# Fitting a nanobody to an IDEAL domain-containing protein

The starting design is a 118-residue nanobody that sits against helices, strands and loops of an IDEAL domain-containing protein from Bacillaceae. All structures and binding outcomes here are computed predictions, and none comes from an experiment.

Target sequence: MQAEHFKIKGMEQQFVEFRYMEYNILLTRFEKIRVESSSEEARFLYFIYIFRKENKVVGKNQDKQTFNIICFNRVYHTYNEFMQNIDAILSEYILDEEELWKCLKLAKKLNPDYIRKLMNKE

Starting nanobody: QVQLQESGGGLVQAGGSLRLSCAASGTIFSIYTFGWYRQAPGKERELVAGINTSGYTNYADSVKSRFTISRDNAKNTVYLQMNSLKPEDTAVYYCAARIFSGGFKKYWGQGTQVTVSS

Structure prediction before any mutation:
């Protein structure tokens, strides 16, 4: 399981990919590059996207294609709203508690207040 | 509080079939995710099959294509159909109900023994 980020169409994207059984879970933060605001709601969008892959042979040439079958997706406008909602959603797909906590721990990397070189003592 | 009662275990020869039932009471059945777990002597309890509130299922690799989990919301019952049984499937099988509400709440049945003879 890996955390990755990339840039799309003028938004900078940070995402976490997590896999459990046949489910692929993508948790994504998009930063709105055009917006210079202190408001989180003006700067960020948070997505949860849960899908499974299905391989099919299609067309006359029997080409193999992979399709994403959407199980759940939703957008949120703040980190707090996102984290408050994804616990229950993920628990529907990740039945192992230890794996669910691993996924939620990775989701915390999407926190816009995350500071890698400065850490508050707990 | 959820109460779970498993039934349907027993002795069966290899290649045979059994159907386990888990009757749930004491709450709203439809809001729970359910799983079947098993524990063989000297081993840790392992998830065998799960079914969520929307009916999506998952299975351990060792039982895929042989076992089928289902739920009947009208009867408040979860089933595990076990086909092509092997001696390695011998274990106590537990039903578990799970809900996330400010944290995980998980409820276990007492277990039912499945013994597969060679």
């Amino acid at each position: 399981m890996q955390a990755e980020h990339f840039k799309i169409k003028g938004m900078e994207q940070q995402f976490v990919e997590f896999r459990y059984m046949e489910y692929n879970i993508l948790l994504t933060r998009f930063e709105k590059i055009r917006v210079e605001s202190s408001s989180e709601e003006a700067r960020f969008l948070y997505f949860i996207y849960i899908f499974r892959k299905e391989n099919k042979v299609v067309g006359k040439n029997q080409d193999k294609q992979t399709f994403n079958i959407i199980c759940f997706n939703r957008v949120y406008h703040t980190y707090n709203e996102f984290m408050q909602n994804i616990d229950a959603i993920l628990s529907e797909y990740i039945l192992d508690e230890e794996e669910l906590w691993k996924c939620l721990k990775l989701a915390k990397k999407l926190n816009p207040d995350y500071i890698r070189k400065l850490m508050n003592k707990e | 509080q959820v109460q779970l009662q498993e039934s349907g275990g027993g002795l069966v020869q290899a290649g045979g079939s059994l159907r386990l039932s888990c009757a749930a009471s004491g709450t709203i059945f439809s809001i729970y995710t359910f799983g079947w777990y098993r524990q063989a002597p000297g081993k840790e309890r392992e998830l065998v099959a799960g079914i969520n509130t929307s009916g999506y299922t998952n299975y351990a690799d060792s039982v895929k294509s042989r076992f089928t989990i289902s739920r009947d919301n009208a009867k408040n019952t979860v089933y595990l159909q076990m086909n092509s049984l092997k001696p390695e499937d011998t274990a106590v099988y537990y039903c578990a109900a799970r809900i996330f509400s400010g944290g995980f709440k998980k409820y276990w049945g007492q277990g039912t023994q499945v013994t597969v003879s060679s």

Numbering runs sequentially along each chain, without an antibody scheme.

The target's L95 is surrounded by the binder's T33 from CDR1, L47 from the framework and R98 from CDR3. In CDR2, N52 and T53 hydrogen-bond to target E92, while Y56, T57 and N58 meet target C71, Y93, Y23 and M21. Two CDR3 rings, F100 and F104, rest against the target's helices.

## CDR2 and its neighbours

True or false: the N58I variant and the starting design are predicted to bind about equally? True, so the start remains the current lead. Asparagine touches only target M21, whereas isoleucine also reaches Y20, Y23 and L95. A hydrophobic side chain suits these neighbours, yet the wider contact brings no clear benefit.

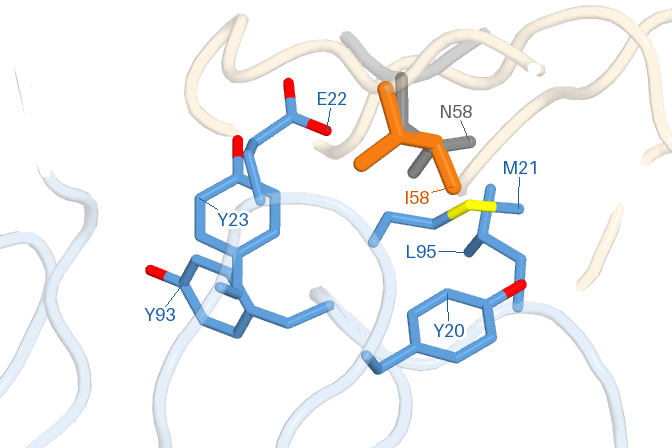
N58I beside target Y20, M21, Y23 and L95, with the old side chain gray, the new one orange and target residues blue. Here and below, any dashes link polar atoms that lie close in one sampled model; the text goes by what most predictions agree on, which may be fewer bonds.

Do T33V and Y56N together cost anything in binding? No, predicted binding improves greatly, and this variant becomes the current lead. In CDR1, valine replaces threonine's hydroxyl with a methyl, keeping target L95 and adding E92. Position 56 gives up the ring that lay against target C71 and Y93, and now just grazes Y23.

In the binder's framework, Y37 gains a hydrogen bond to target D96 and L47 reaches target Y20 and M21, although binder N52 and R98 each lose a bond to the target backbone. A less polar neighbour may suit L95, but neither substitution can be credited alone.

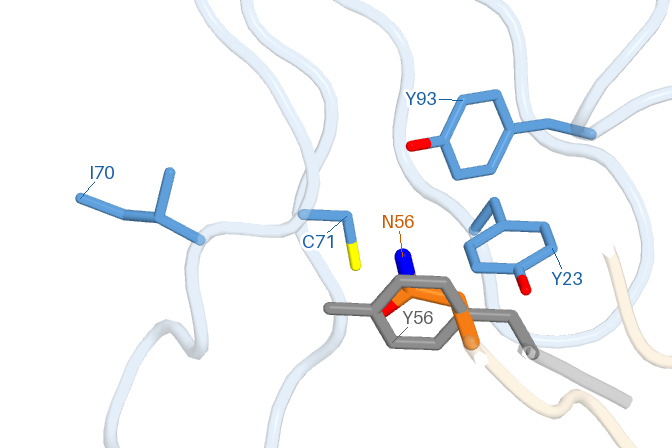
Y56N with target Y23, C71 and Y93.

Does the Y59K variant bind more tightly than the current lead? No, predicted binding is essentially unchanged, and Y59 stays. This CDR2 position bonds to target E22 through its backbone, which lysine can do equally well. Binder K64 loses its salt bridge to E22, while R98 regains its bond to the backbone of target L95.

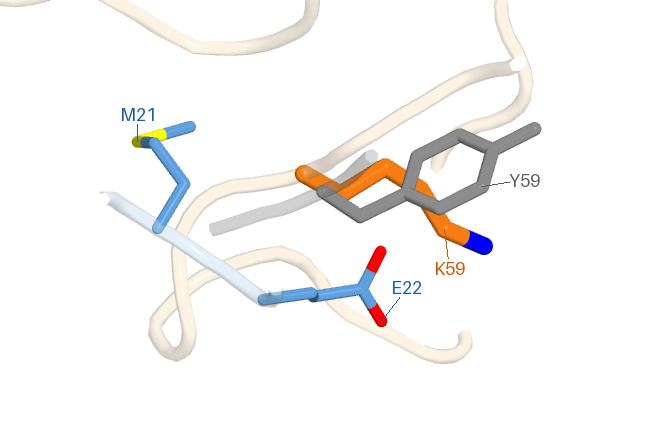
Y59K near target M21 and E22.

Imagine changing the current lead only by N52D. How would its affinity compare? It is predicted to be far lower. Binder N52 lies against target E92, and with aspartate the complex cannot be placed reliably. The two side chains are nearly the same shape, so repulsion from the glutamate is a likely cause.

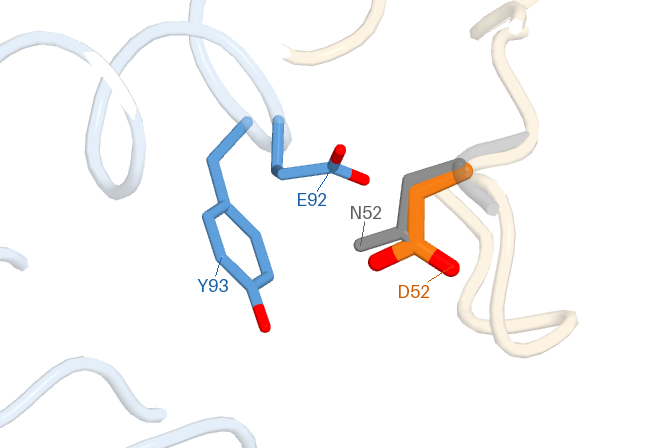
N52D overlaid on the earlier design's pose, with target E92 and Y93.

Does N56R impair binding? Yes, severely, according to the prediction. Asparagine only brushes target Y23, and the arginine variant has no dependable pose to inspect. Since tyrosine fitted here in the starting design, charge or shape may matter more than bulk.

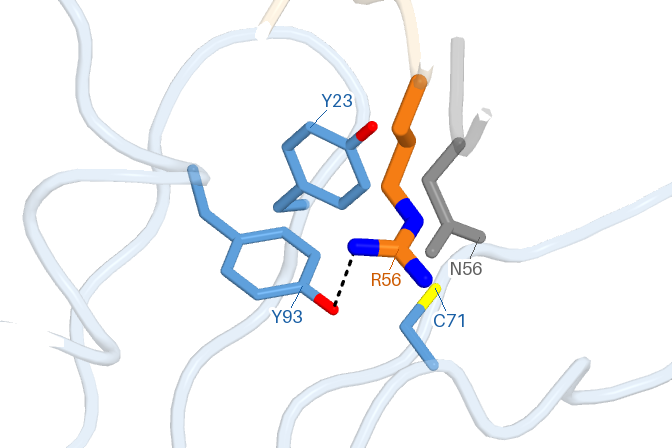
N56R with target Y23, C71 and Y93.

## Around the target's L95 loop

Does F104Y leave affinity intact? No, computed affinity drops sharply. This CDR3 phenylalanine lies across target L95, D96, E97 and L100, but tyrosine keeps only E97. Hydrogen bonds shift elsewhere too, with the one from binder Y37 to target D96 among those lost. The added hydroxyl may keep the ring from settling into place.

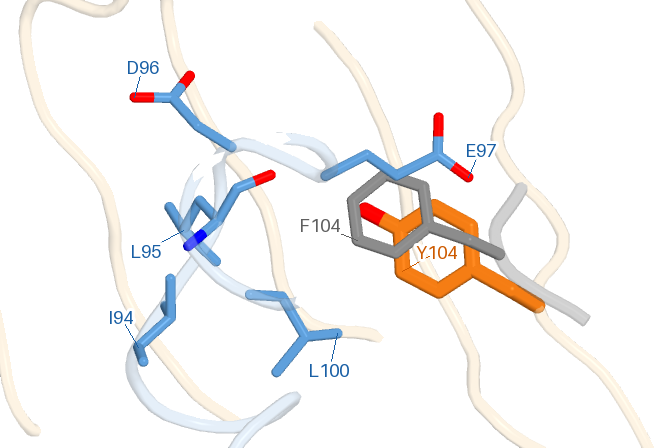
F104Y beside target L95, D96, E97 and L100.

Is it true that the G35Y variant binds about as well as the current lead? No, it is predicted to bind far worse. G35 in CDR1 just reaches target L95, and the variant yields no trustworthy complex. Glycine has no side chain, so a ring here probably takes space that the target's leucine needs.

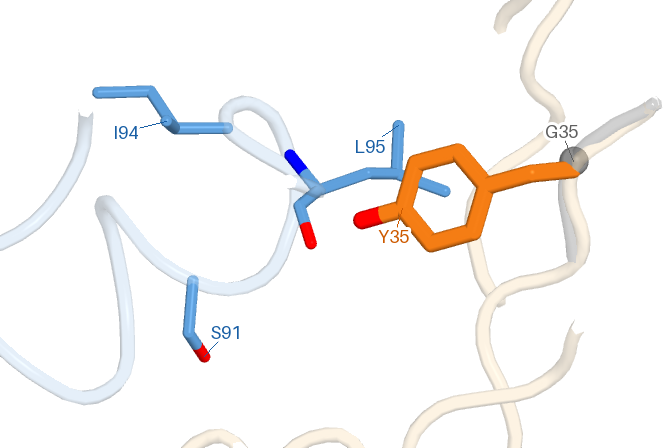
G35Y overlaid on the earlier design's pose, with target S91, I94 and L95.

Does R98N cost any binding? No, predicted binding improves, and the substitution joins the current lead. In CDR3, arginine lies against target S91 and bonds to its backbone. Asparagine bonds to the backbone of target L95 instead, and binder N52 recovers its bond to the backbone of target E92. A short amide may hold this loop with less loss of freedom than a long, flexible arginine.

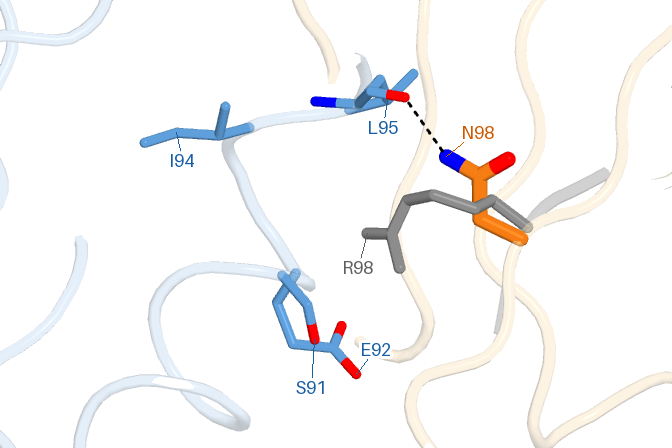
R98N with target S91, E92 and L95.

Does the K106N variant bind more tightly? No, modelled binding is far weaker. K106 in CDR3 forms a salt bridge with target D96 and a hydrogen bond to the L95 backbone. Asparagine has neither the charge nor the reach, which may explain why the variant's placement becomes uncertain.

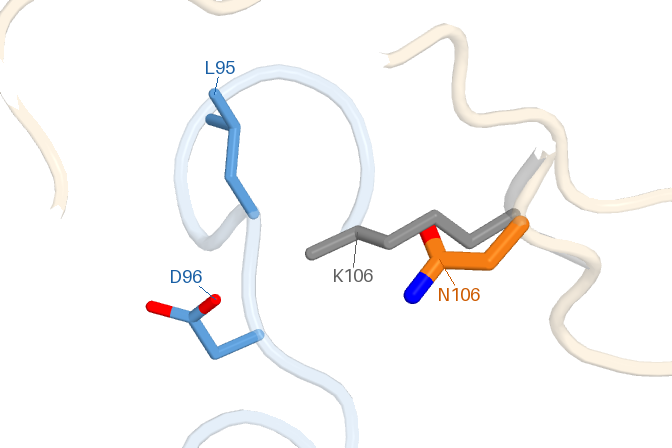
K106N overlaid on the earlier design's pose, with target L95 and D96.

## Across the three CDRs

Suppose the only change is Y59W. How would affinity compare? It is predicted to be similar, and the lead stands. Tryptophan trades the backbone bond to target E22 for packing against target E22 and R52. Binder N58 gains a bond to the backbone of target Y20, but binder K64 loses its salt bridge and binder D61 approaches the like-charged E22. These changes may cancel.

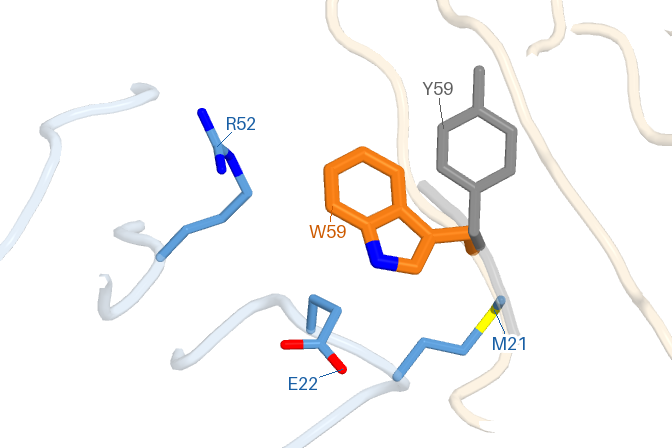
Y59W near target M21, E22 and R52.

Do G35R and F104M together impair binding? Yes, predicted binding falls steeply. In the lead, G35 skims target L95 and F104 covers target L95, D96 and E97, while the variant has no reliable pose. Crowding at 35 would agree with G35Y, although losing the ring at 104 could also contribute.

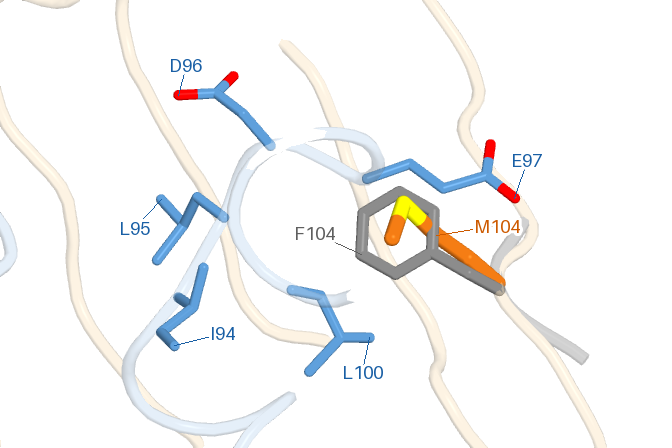
F104M overlaid on the earlier design's pose, with target L95, D96, E97 and L100.

Does G35W alone preserve affinity? No, computed affinity is far lower. Glycine's light contact with target L95 again gives way to an uncertain complex. Like tyrosine, tryptophan could in principle pack well against leucine, which suggests that the obstacle is lack of room.

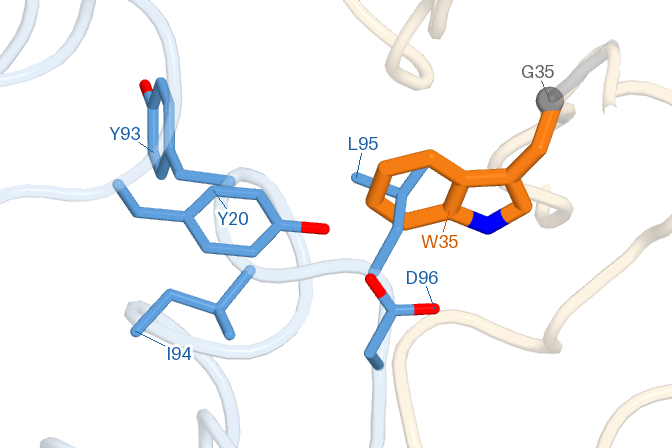
G35W overlaid on the earlier design's pose, with target Y20, I94 and L95.

True or false: the S54K variant and the current lead bind about equally? True in the prediction, and S54 stays. Serine and lysine both only graze target E92 from this CDR2 position. An opposite charge is nearby, but no salt bridge forms.

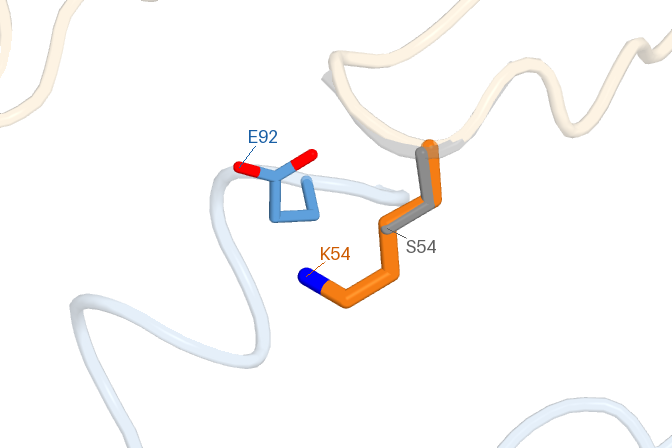
S54K beside target E92.

Is there a cost to combining N98S and F100Q in CDR3? Yes, a large loss of predicted binding. N98 bonds to the backbone of target L95, and F100 covers target D87, A88, S91 and L100. The variant cannot be positioned with confidence. Serine may be too short, glutamine too polar, or both.

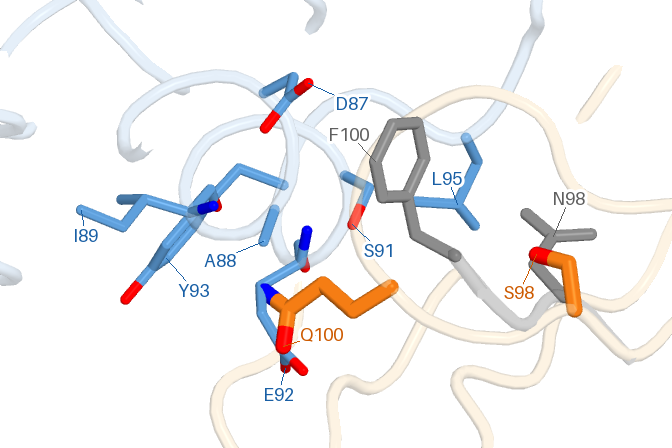
F100Q and N98S overlaid on the earlier design's pose, with target D87, A88, S91 and L95.

## The target's E22 and L95 loops

Does the variant with N58M and F104W bind more tightly? No, predicted binding is about the same, and neither is kept. Methionine gives up asparagine's bond to the backbone of target E22, keeps M21 and Y23, and adds Y20, Y93 and L95. Tryptophan retains phenylalanine's contacts and adds target S91 and L100. Binder Y37 and N56 gain hydrogen bonds, while K64 loses its salt bridge to target E22. The losses at E22 may offset the gains, though one substitution could be masking the other.

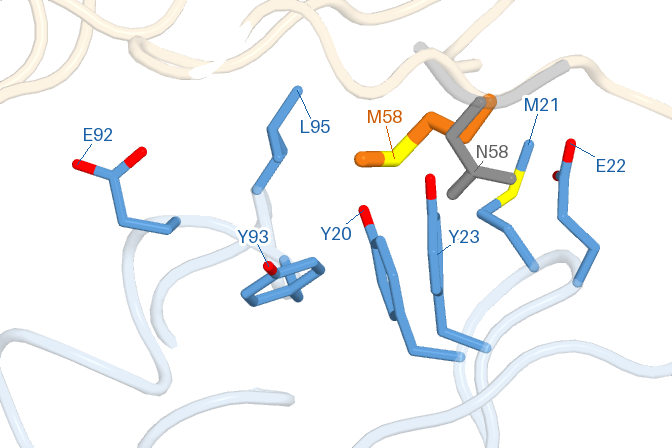
N58M among target Y20, M21, E22, Y23, Y93 and L95.

Imagine N58T on its own. How would affinity compare with the current lead? It is predicted to be higher, and this variant takes over as the lead. Like asparagine, threonine touches target M21 and Y23 and bonds to the E22 backbone, but it also bonds to the E22 side chain. That extra bond plausibly explains the gain, since the isoleucine and methionine variants add packing without improving.

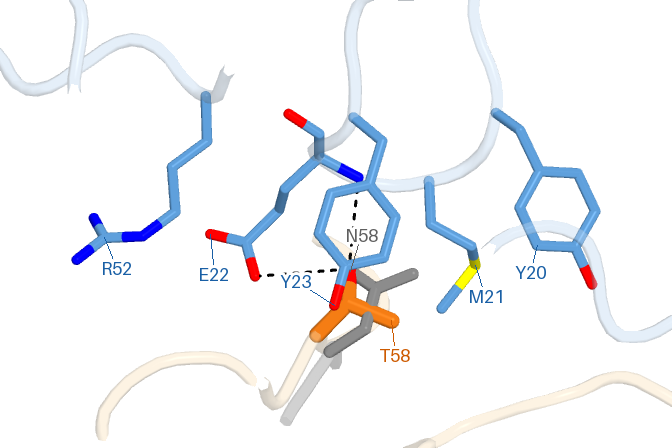
N58T with target M21, E22 and Y23.

Does N98V impair binding? Yes, predicted binding is weaker. Valine rests against target L95, but its side chain cannot make asparagine's hydrogen bond to that residue's backbone. Binder Y37 picks up a bond there, apparently without making up the difference.

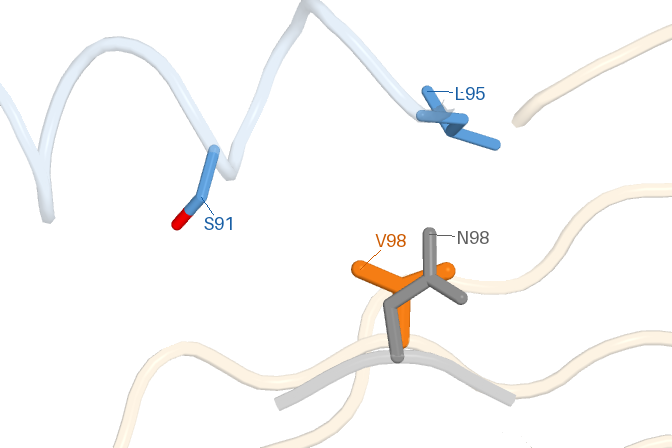
N98V beside target S91 and L95.

Does Y59F leave affinity intact? Yes, computed affinity holds, and the lead is unchanged. The backbone bond to target E22 persists, so the tyrosine hydroxyl appears dispensable.

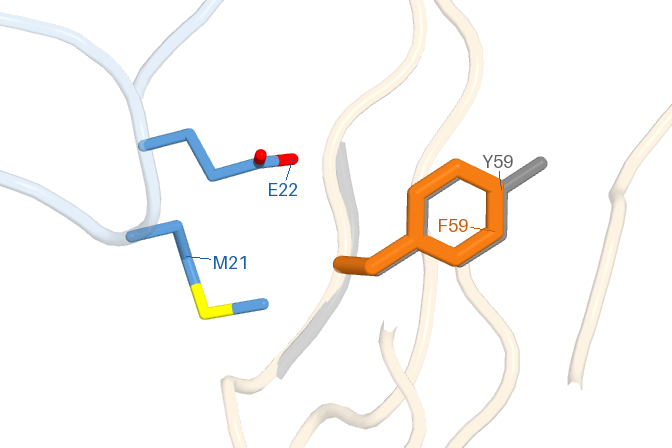
Y59F near target M21 and E22.

Is it true that Y59K, now in a lead carrying N98 and T58, makes little difference? Yes, predicted binding is again about equal, and Y59 stays. Both residues bond to target E22 through the main chain, which probably explains this position's tolerance.

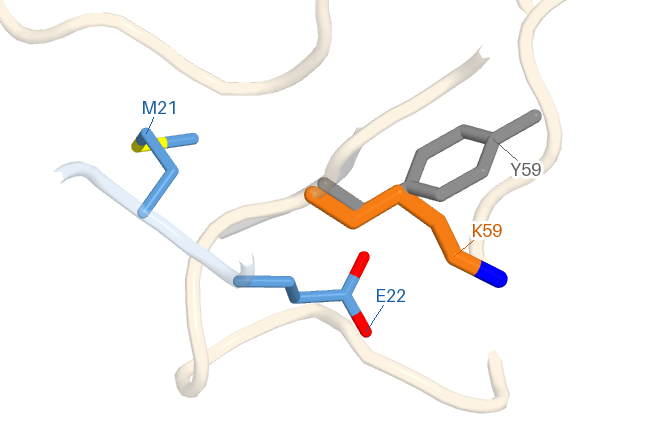
Y59K alongside target M21 and E22.

## The whole interface

The best design overall carries T33V, Y56N, N58T and R98N. It is predicted to bind far better than the start, and its interface is modelled with confidence.

Final nanobody: QVQLQESGGGLVQAGGSLRLSCAASGTIFSIYVFGWYRQAPGKERELVAGINTSGNTTYADSVKSRFTISRDNAKNTVYLQMNSLKPEDTAVYYCAANIFSGGFKKYWGQGTQVTVSS

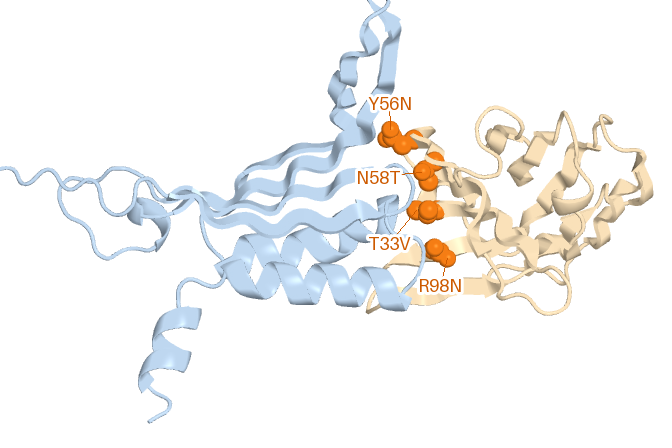
The final complex, with the target pale blue, the binder pale orange and side chains that differ from the start as orange spheres.

The predictions favor a binder that surrounds target L95 with nonpolar side chains, here V33, L47 and F104, while G35 leaves it room. Polar groups secure the same loop: the short amide of binder N98 bonds to its backbone, and Y37 and the positive K106 engage target D96. Binder F100 supplies a ring against the adjoining helices, though it was never changed alone.

Along CDR2, they favor neutral hydrogen-bonding residues, with N52 and T53 facing target E92 and T58 facing target E22. Binder N56 is favored as part of a pair with V33. Positions 54 and 59 tolerate the substitutions tried but gain nothing from them.

The predictions argue against bulk at binder position 35, a negative charge at 52, arginine at 56, valine at 98, tyrosine at 104 and giving up the lysine at 106. On this target they tend to favor compact side chains with well-placed hydrogen bonds over larger ones that simply touch more residues.